Client: My target is a 2Fe-2S ferredoxin-type domain-containing protein from Pseudomonadota: MVKVTFVSADGTSVEVEGEEGRSLMECAIDNMIPEIEGQCGGGGACATCHCYPREEWSESLSPKGDFEEATLEGGLSEVKPNSRLACQIFLSAENNGLIIDLPESGY

My starting antibody Fv is: VH: EVKLVESGGGLVKPGGSLKLSCAASGFNLNKFAMSWVRQTADKRLEWVASINPFGLAFYSGSVKGRFTISRDIARNILYLQMSSLRSEDTAMYYCARFIIFSPESEYWGQGTLVTVSA VL: DVVVTQTPLSLPVSLGDQASISCRSSQSLLHSNGYNLLEWYLQKPGQSPKLLIYKASNRLSGVPDRFSGSGSGTDFTLKISRVEAEDLGVYYCFQLFQVPLTFGGGTKLEIK

Where does it sit?

Consultant: Heavy-chain loops cover the target's strand around V14, the helix carrying E26 to N31, and neighbouring M32. The light chain reaches the target's G38 to C40 loop. Numbering is sequential along each chain. All structures and outcomes here come from comparing computed models, not from measurements. Each round mutates the best design so far, the template.

Client: Heavy-chain P53 touches target V14, V16 and N31. Heavy-chain F101 lies against target E26, I29 and D30, its backbone hydrogen-bonding to R22 and D30. Is P53S with F101Y worth synthesizing if my goal is tighter predicted binding?

Consultant: No, it's predicted to bind far worse. No reliable pose emerges. Losing proline's rigidity or adding a hydroxyl could be responsible.

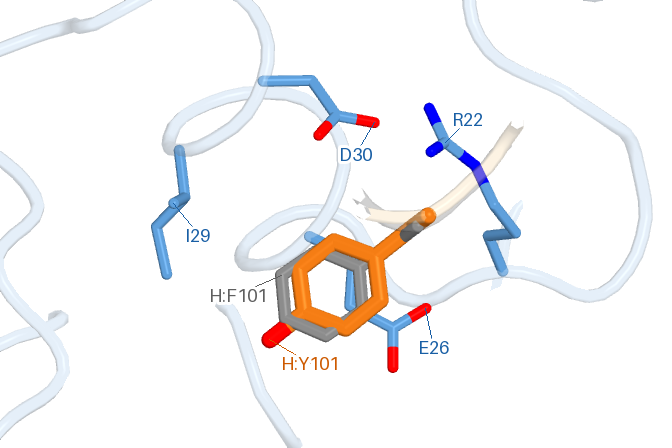
Heavy-chain F101Y beside target R22, E26, I29 and D30, with the old side chain gray, the new orange and the target blue. Only one of the repeated predictions is pictured each time, with dashes for its possible hydrogen bonds; the text follows the consensus of the predictions, so the two can differ.

Client: Heavy-chain F54 nestles among target F6, S8, T12, S13, V14, I33 and L102, while heavy-chain L56 touches P34. What's the verdict on F54W with L56F?

Consultant: Unfavourable, with much weaker predicted binding and no dependable placement. The larger side chains may overcrowd this largely hydrophobic pocket.

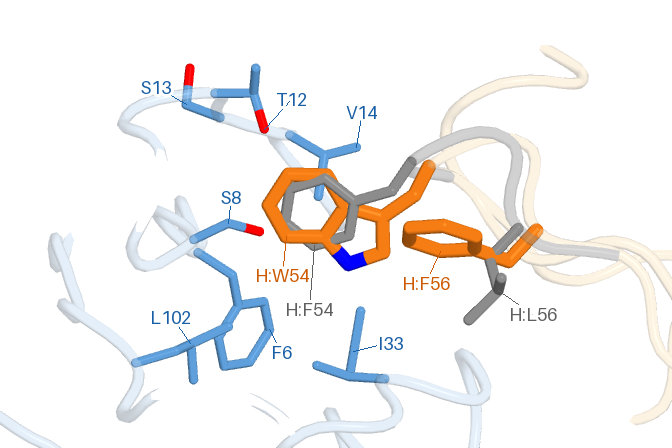
Heavy-chain F54W and L56F near target F6, V14, I33 and L102.

Client: Heavy-chain I100 hydrogen-bonds to target D30 through its backbone. Would I100L, plus F54N in that pocket, be an upgrade?

Consultant: No, a large predicted downgrade, with no settled pose. Leucine could keep a backbone bond, so I suspect the small, polar asparagine among greasy neighbours.

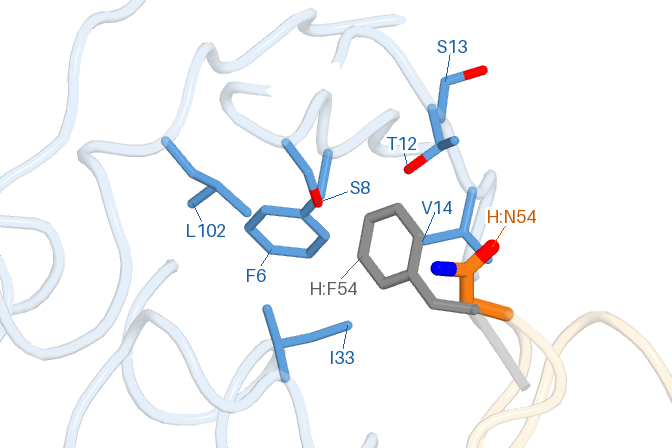
Heavy-chain F54N among target F6, V14, I33 and L102.

Client: Heavy-chain S50 touches target M32. Would S50Y, with heavy-chain F101R at the helix, hurt predicted binding?

Consultant: Yes, it's predicted to hurt badly, leaving the docking uncertain. Tyrosine may not fit, and arginine, despite acidic neighbours, may replace the ring's packing poorly.

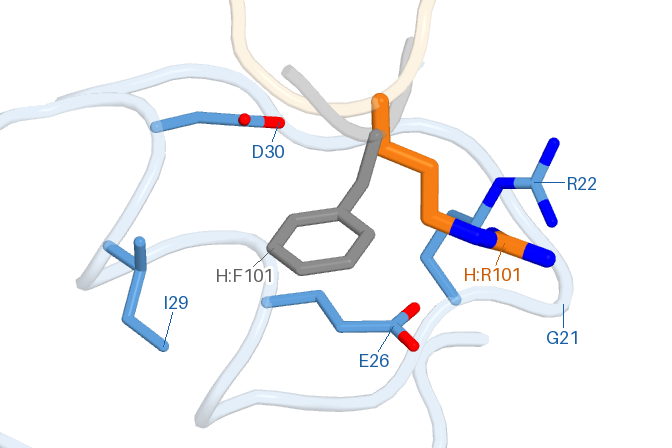
Heavy-chain F101R, overlaid on the template's pose, near target R22, E26, I29 and D30.

Client: Is heavy-chain I100N with F101W worth making, where both backbones bond to target D30?

Consultant: No, it's expected to bind far worse, and no convincing complex forms. Extra bulk or polarity might disturb the loop's fit against the helix.

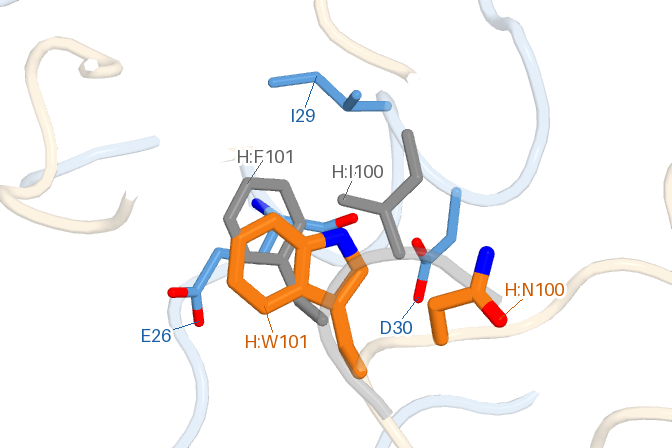
Heavy-chain F101W and I100N by target E26, I29 and D30.

Client: Heavy-chain S102 hydrogen-bonds to target E19. Your verdict on S102Y with neighbouring F101N?

Consultant: Strongly unfavourable, by prediction. N101 hydrogen-bonds to target D30 but loses I29 and the R22 bond. Y102 rests on target E19 and R22 without serine's bond. A salt bridge forms between light-chain K55 and target E26, while heavy-chain K31 loses its bridge to E17. The new polar contacts apparently can't repay the losses.

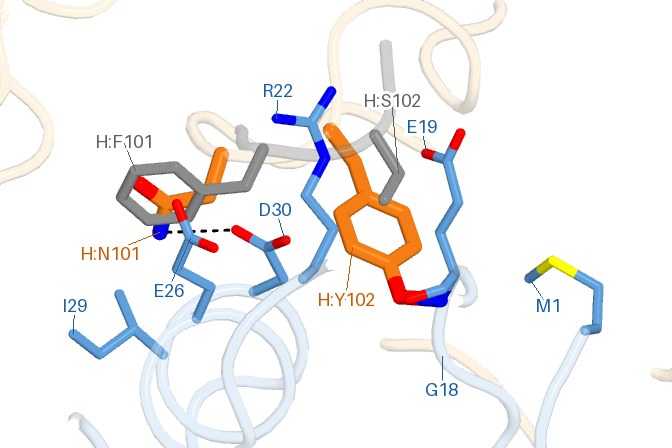
Heavy-chain F101N and S102Y near target E19, R22, E26, I29 and D30.

Client: Suppose I combine heavy-chain S50T, at target M32, with light-chain Y35N, where tyrosine grazes target E26. An upgrade?

Consultant: No, a predicted downgrade. Both keep similar contacts, and the light chain gains some along target Q39 to G41, but heavy-chain A33 loses M32. Threonine's extra methyl may disturb the packing around that methionine.

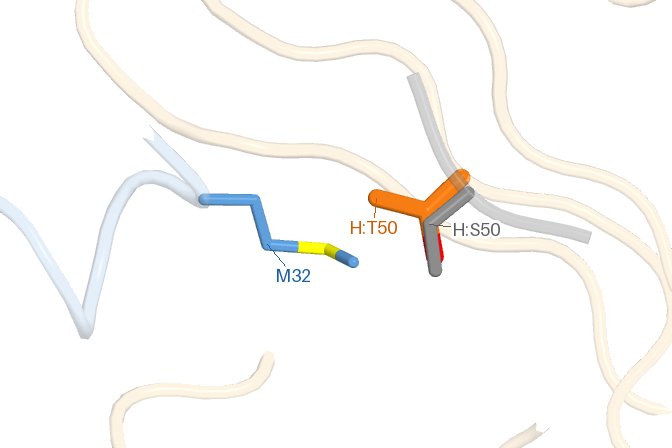
Heavy-chain S50T beside target M32.

Client: Would heavy-chain P53G with F54V hurt, where both old residues touch target V14?

Consultant: Yes, severely, the prediction says, and no trustworthy pose remains. Glycine likely loosens the loop while valine underfills the pocket.

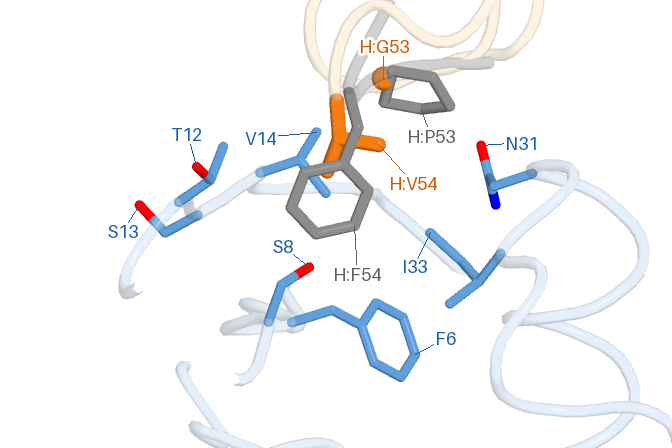
Heavy-chain F54V and P53G near target F6, V14, N31 and I33.

Client: Is heavy-chain F54V with F101M worth synthesizing, replacing the pocket and helix rings together?

Consultant: No, its modelled binding is much worse. M101 keeps the helix packing but loses the bond to target R22. V54 reaches only target V14, and other contacts shift, including loss of the E17 salt bridge. The emptied pocket seems the likeliest cost.

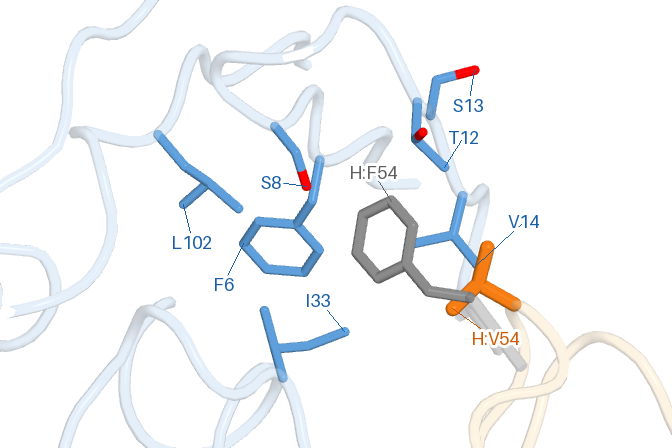
Heavy-chain F54V among target F6, V14, I33 and L102.

Client: Light-chain S32 touches target C40, and light-chain F97 touches Q39. What's the verdict on S32T with F97Y?

Consultant: Neutral: predicted binding is about unchanged. T32 still meets target C40, and Y97 only brushes Q39, suggesting some tolerance here. The template stays.

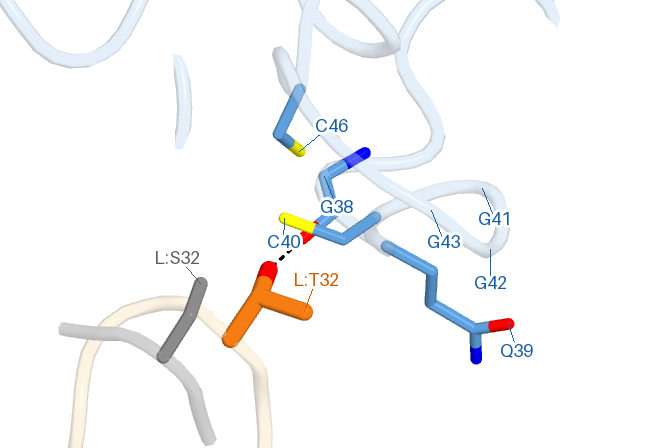
Light-chain S32T along target G38, Q39, C40 and G41.

Client: Heavy-chain I99 rests on target D30. Light-chain H31 touches target M25 and G38, hydrogen-bonding to G38's backbone. Would I99A with H31F be an upgrade?

Consultant: Yes, a predicted upgrade, and the pair becomes the template. A99 only skims target D30. F31 gives up the hydrogen bond but packs against target M25, I29, G38 and Q39, and light-chain K55 no longer sits close to the like-charged target R22. A nonpolar ring plausibly suits that patch, though either mutation could contribute.

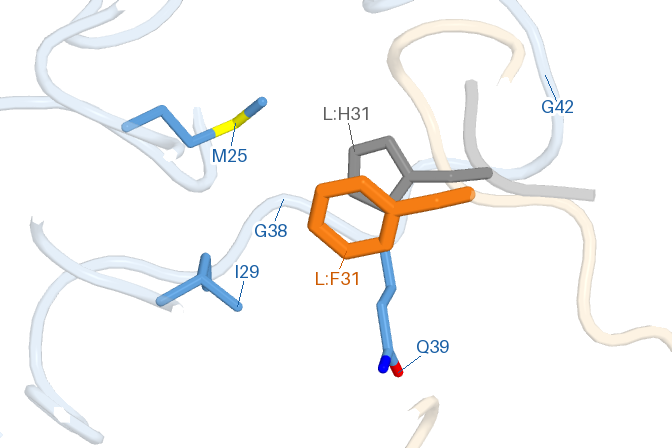
Light-chain H31F near target M25, I29, G38 and Q39.

Client: Heavy-chain N52 touches target M32 and hydrogen-bonds to its backbone. Light-chain S32 now bonds to target G38's backbone. Would N52D with S32T hurt?

Consultant: Yes, it's predicted to hurt greatly, with no reliable docking. S32T looked tolerable earlier, albeit in another setting, so I suspect aspartate: it lacks asparagine's hydrogen-bond donor and brings negative charge to an acidic target.

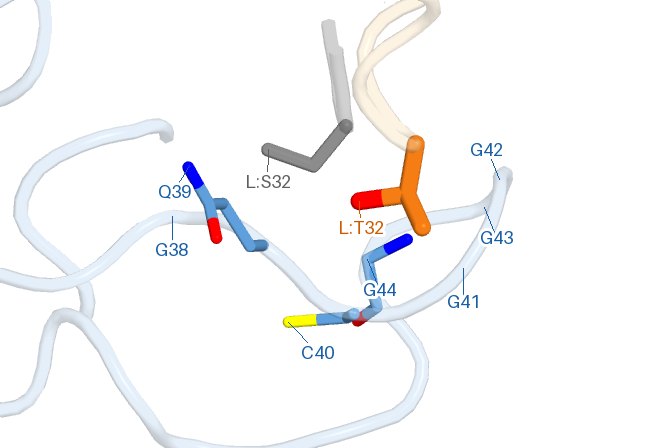
Light-chain S32T, overlaid on the template's pose, along target G38 to G44.

Client: Heavy-chain F58 packs against target M32. Is F58I worth making with F54L in the pocket?

Consultant: No, it's predicted to bind far worse, and its placement is unresolved. Both stay hydrophobic, so ring size and flatness may matter.

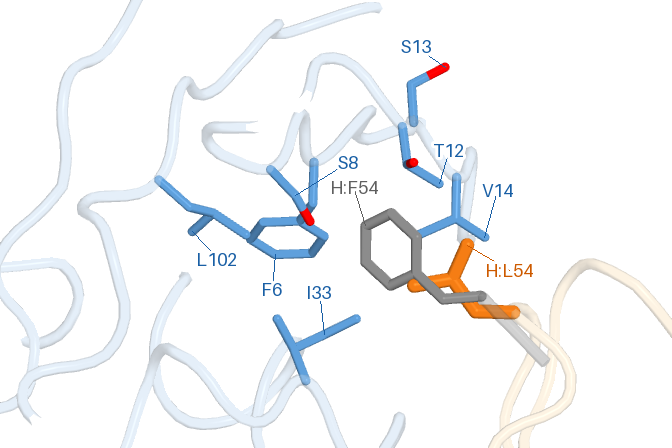
Heavy-chain F54L among target F6, V14, I33 and L102.

Client: Heavy-chain N30 grazes target E15. Your verdict on N30M with the pocket mutation F54I?

Consultant: Unfavourable, with far weaker binding expected. M30 finds no lasting contact, and I54, like valine, touches only target V14. These branched side chains seem unable to fill the pocket.

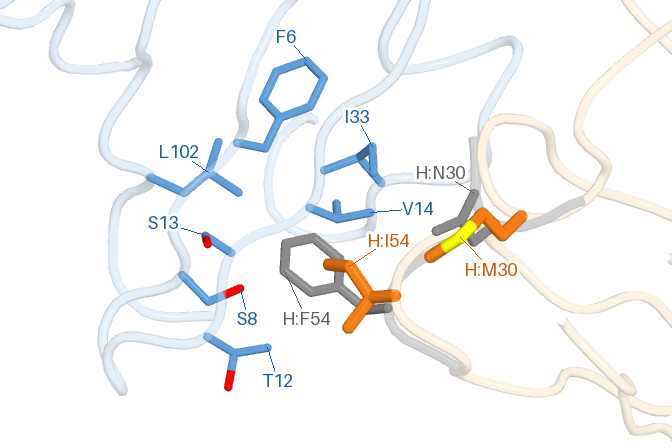
Heavy-chain F54I and N30M, with target F6, V14, I33 and L102.

Client: Heavy-chain F32 lightly touches target E17 and N31. Suppose I swap in F32W with I100H, at the backbone bond to target D30. An upgrade?

Consultant: No, more of a wash in the predictions, so neither is kept. W32 reaches target M1, while heavy-chain K31 loses its packing on E17. H100 retains the D30 bond, which needs no particular side chain.

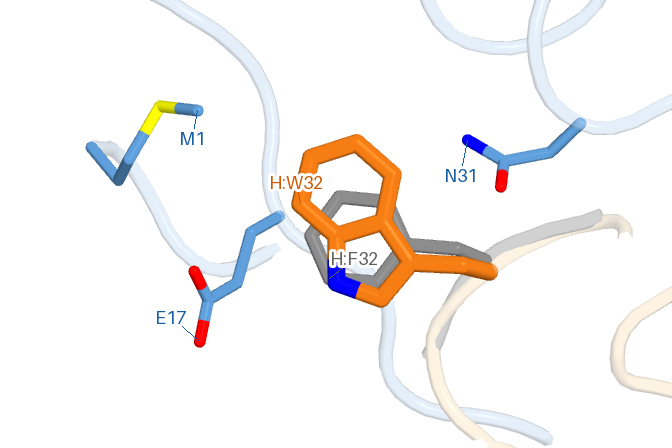
Heavy-chain F32W near target M1, E17 and N31.

Client: Heavy-chain K31 forms salt bridges with target E15 and E17 and packs on E17, close to positively charged K3. Would K31R hurt, together with heavy-chain F58W at target M32?

Consultant: No, it should help, according to the prediction, and both enter the template. R31 keeps the bridges and packs on both glutamates, still near target K3. W58 stays on target M32, and heavy-chain F32 gains packing on E17. Arginine's broad charged group and tryptophan's larger face may both fit better, but their effects aren't separated.

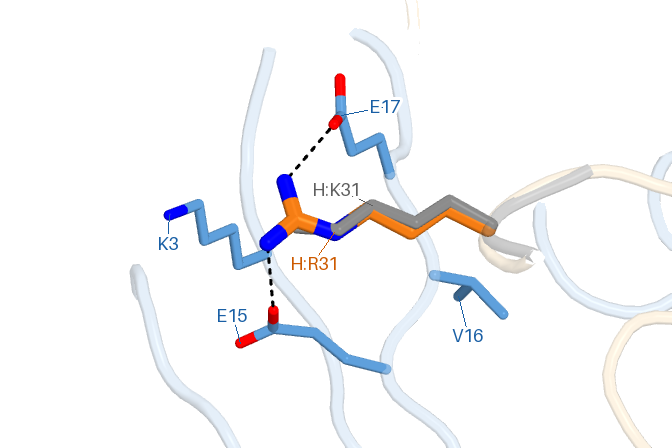
Heavy-chain K31R near target K3, E15, V16 and E17.

Client: Which design comes out best overall?

Consultant: The one with heavy-chain K31R, F58W and I99A plus light-chain H31F. It is predicted to bind better than the start, with moderate confidence in the interface: VH: EVKLVESGGGLVKPGGSLKLSCAASGFNLNRFAMSWVRQTADKRLEWVASINPFGLAWYSGSVKGRFTISRDIARNILYLQMSSLRSEDTAMYYCARFAIFSPESEYWGQGTLVTVSA VL: DVVVTQTPLSLPVSLGDQASISCRSSQSLLFSNGYNLLEWYLQKPGQSPKLLIYKASNRLSGVPDRFSGSGSGTDFTLKISRVEAEDLGVYYCFQLFQVPLTFGGGTKLEIK

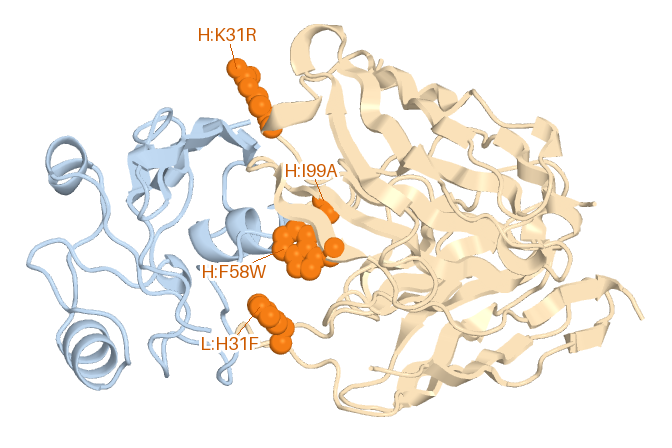
The final complex, target pale blue and binder pale orange, with mutated side chains as orange spheres.

Client: So what does this target want?

Consultant: The predictions favor phenylalanine at heavy-chain 54, in the pocket lined by target F6, V14, I33 and L102, and at heavy-chain 101, against the helix. They favor a positive heavy-chain 31 facing target E15 and E17, an aromatic heavy-chain 58 over M32, and a nonpolar ring at light-chain 31 by I29 and G38. Keep heavy-chain S50, N52 and P53, and the backbone bonds to target D30, though heavy-chain 99 can be small.

Avoid replacing heavy-chain F54 or F101, crowding position 50, or making 52 acidic. Every mutation here comes paired with another, so these single-position preferences remain inferences.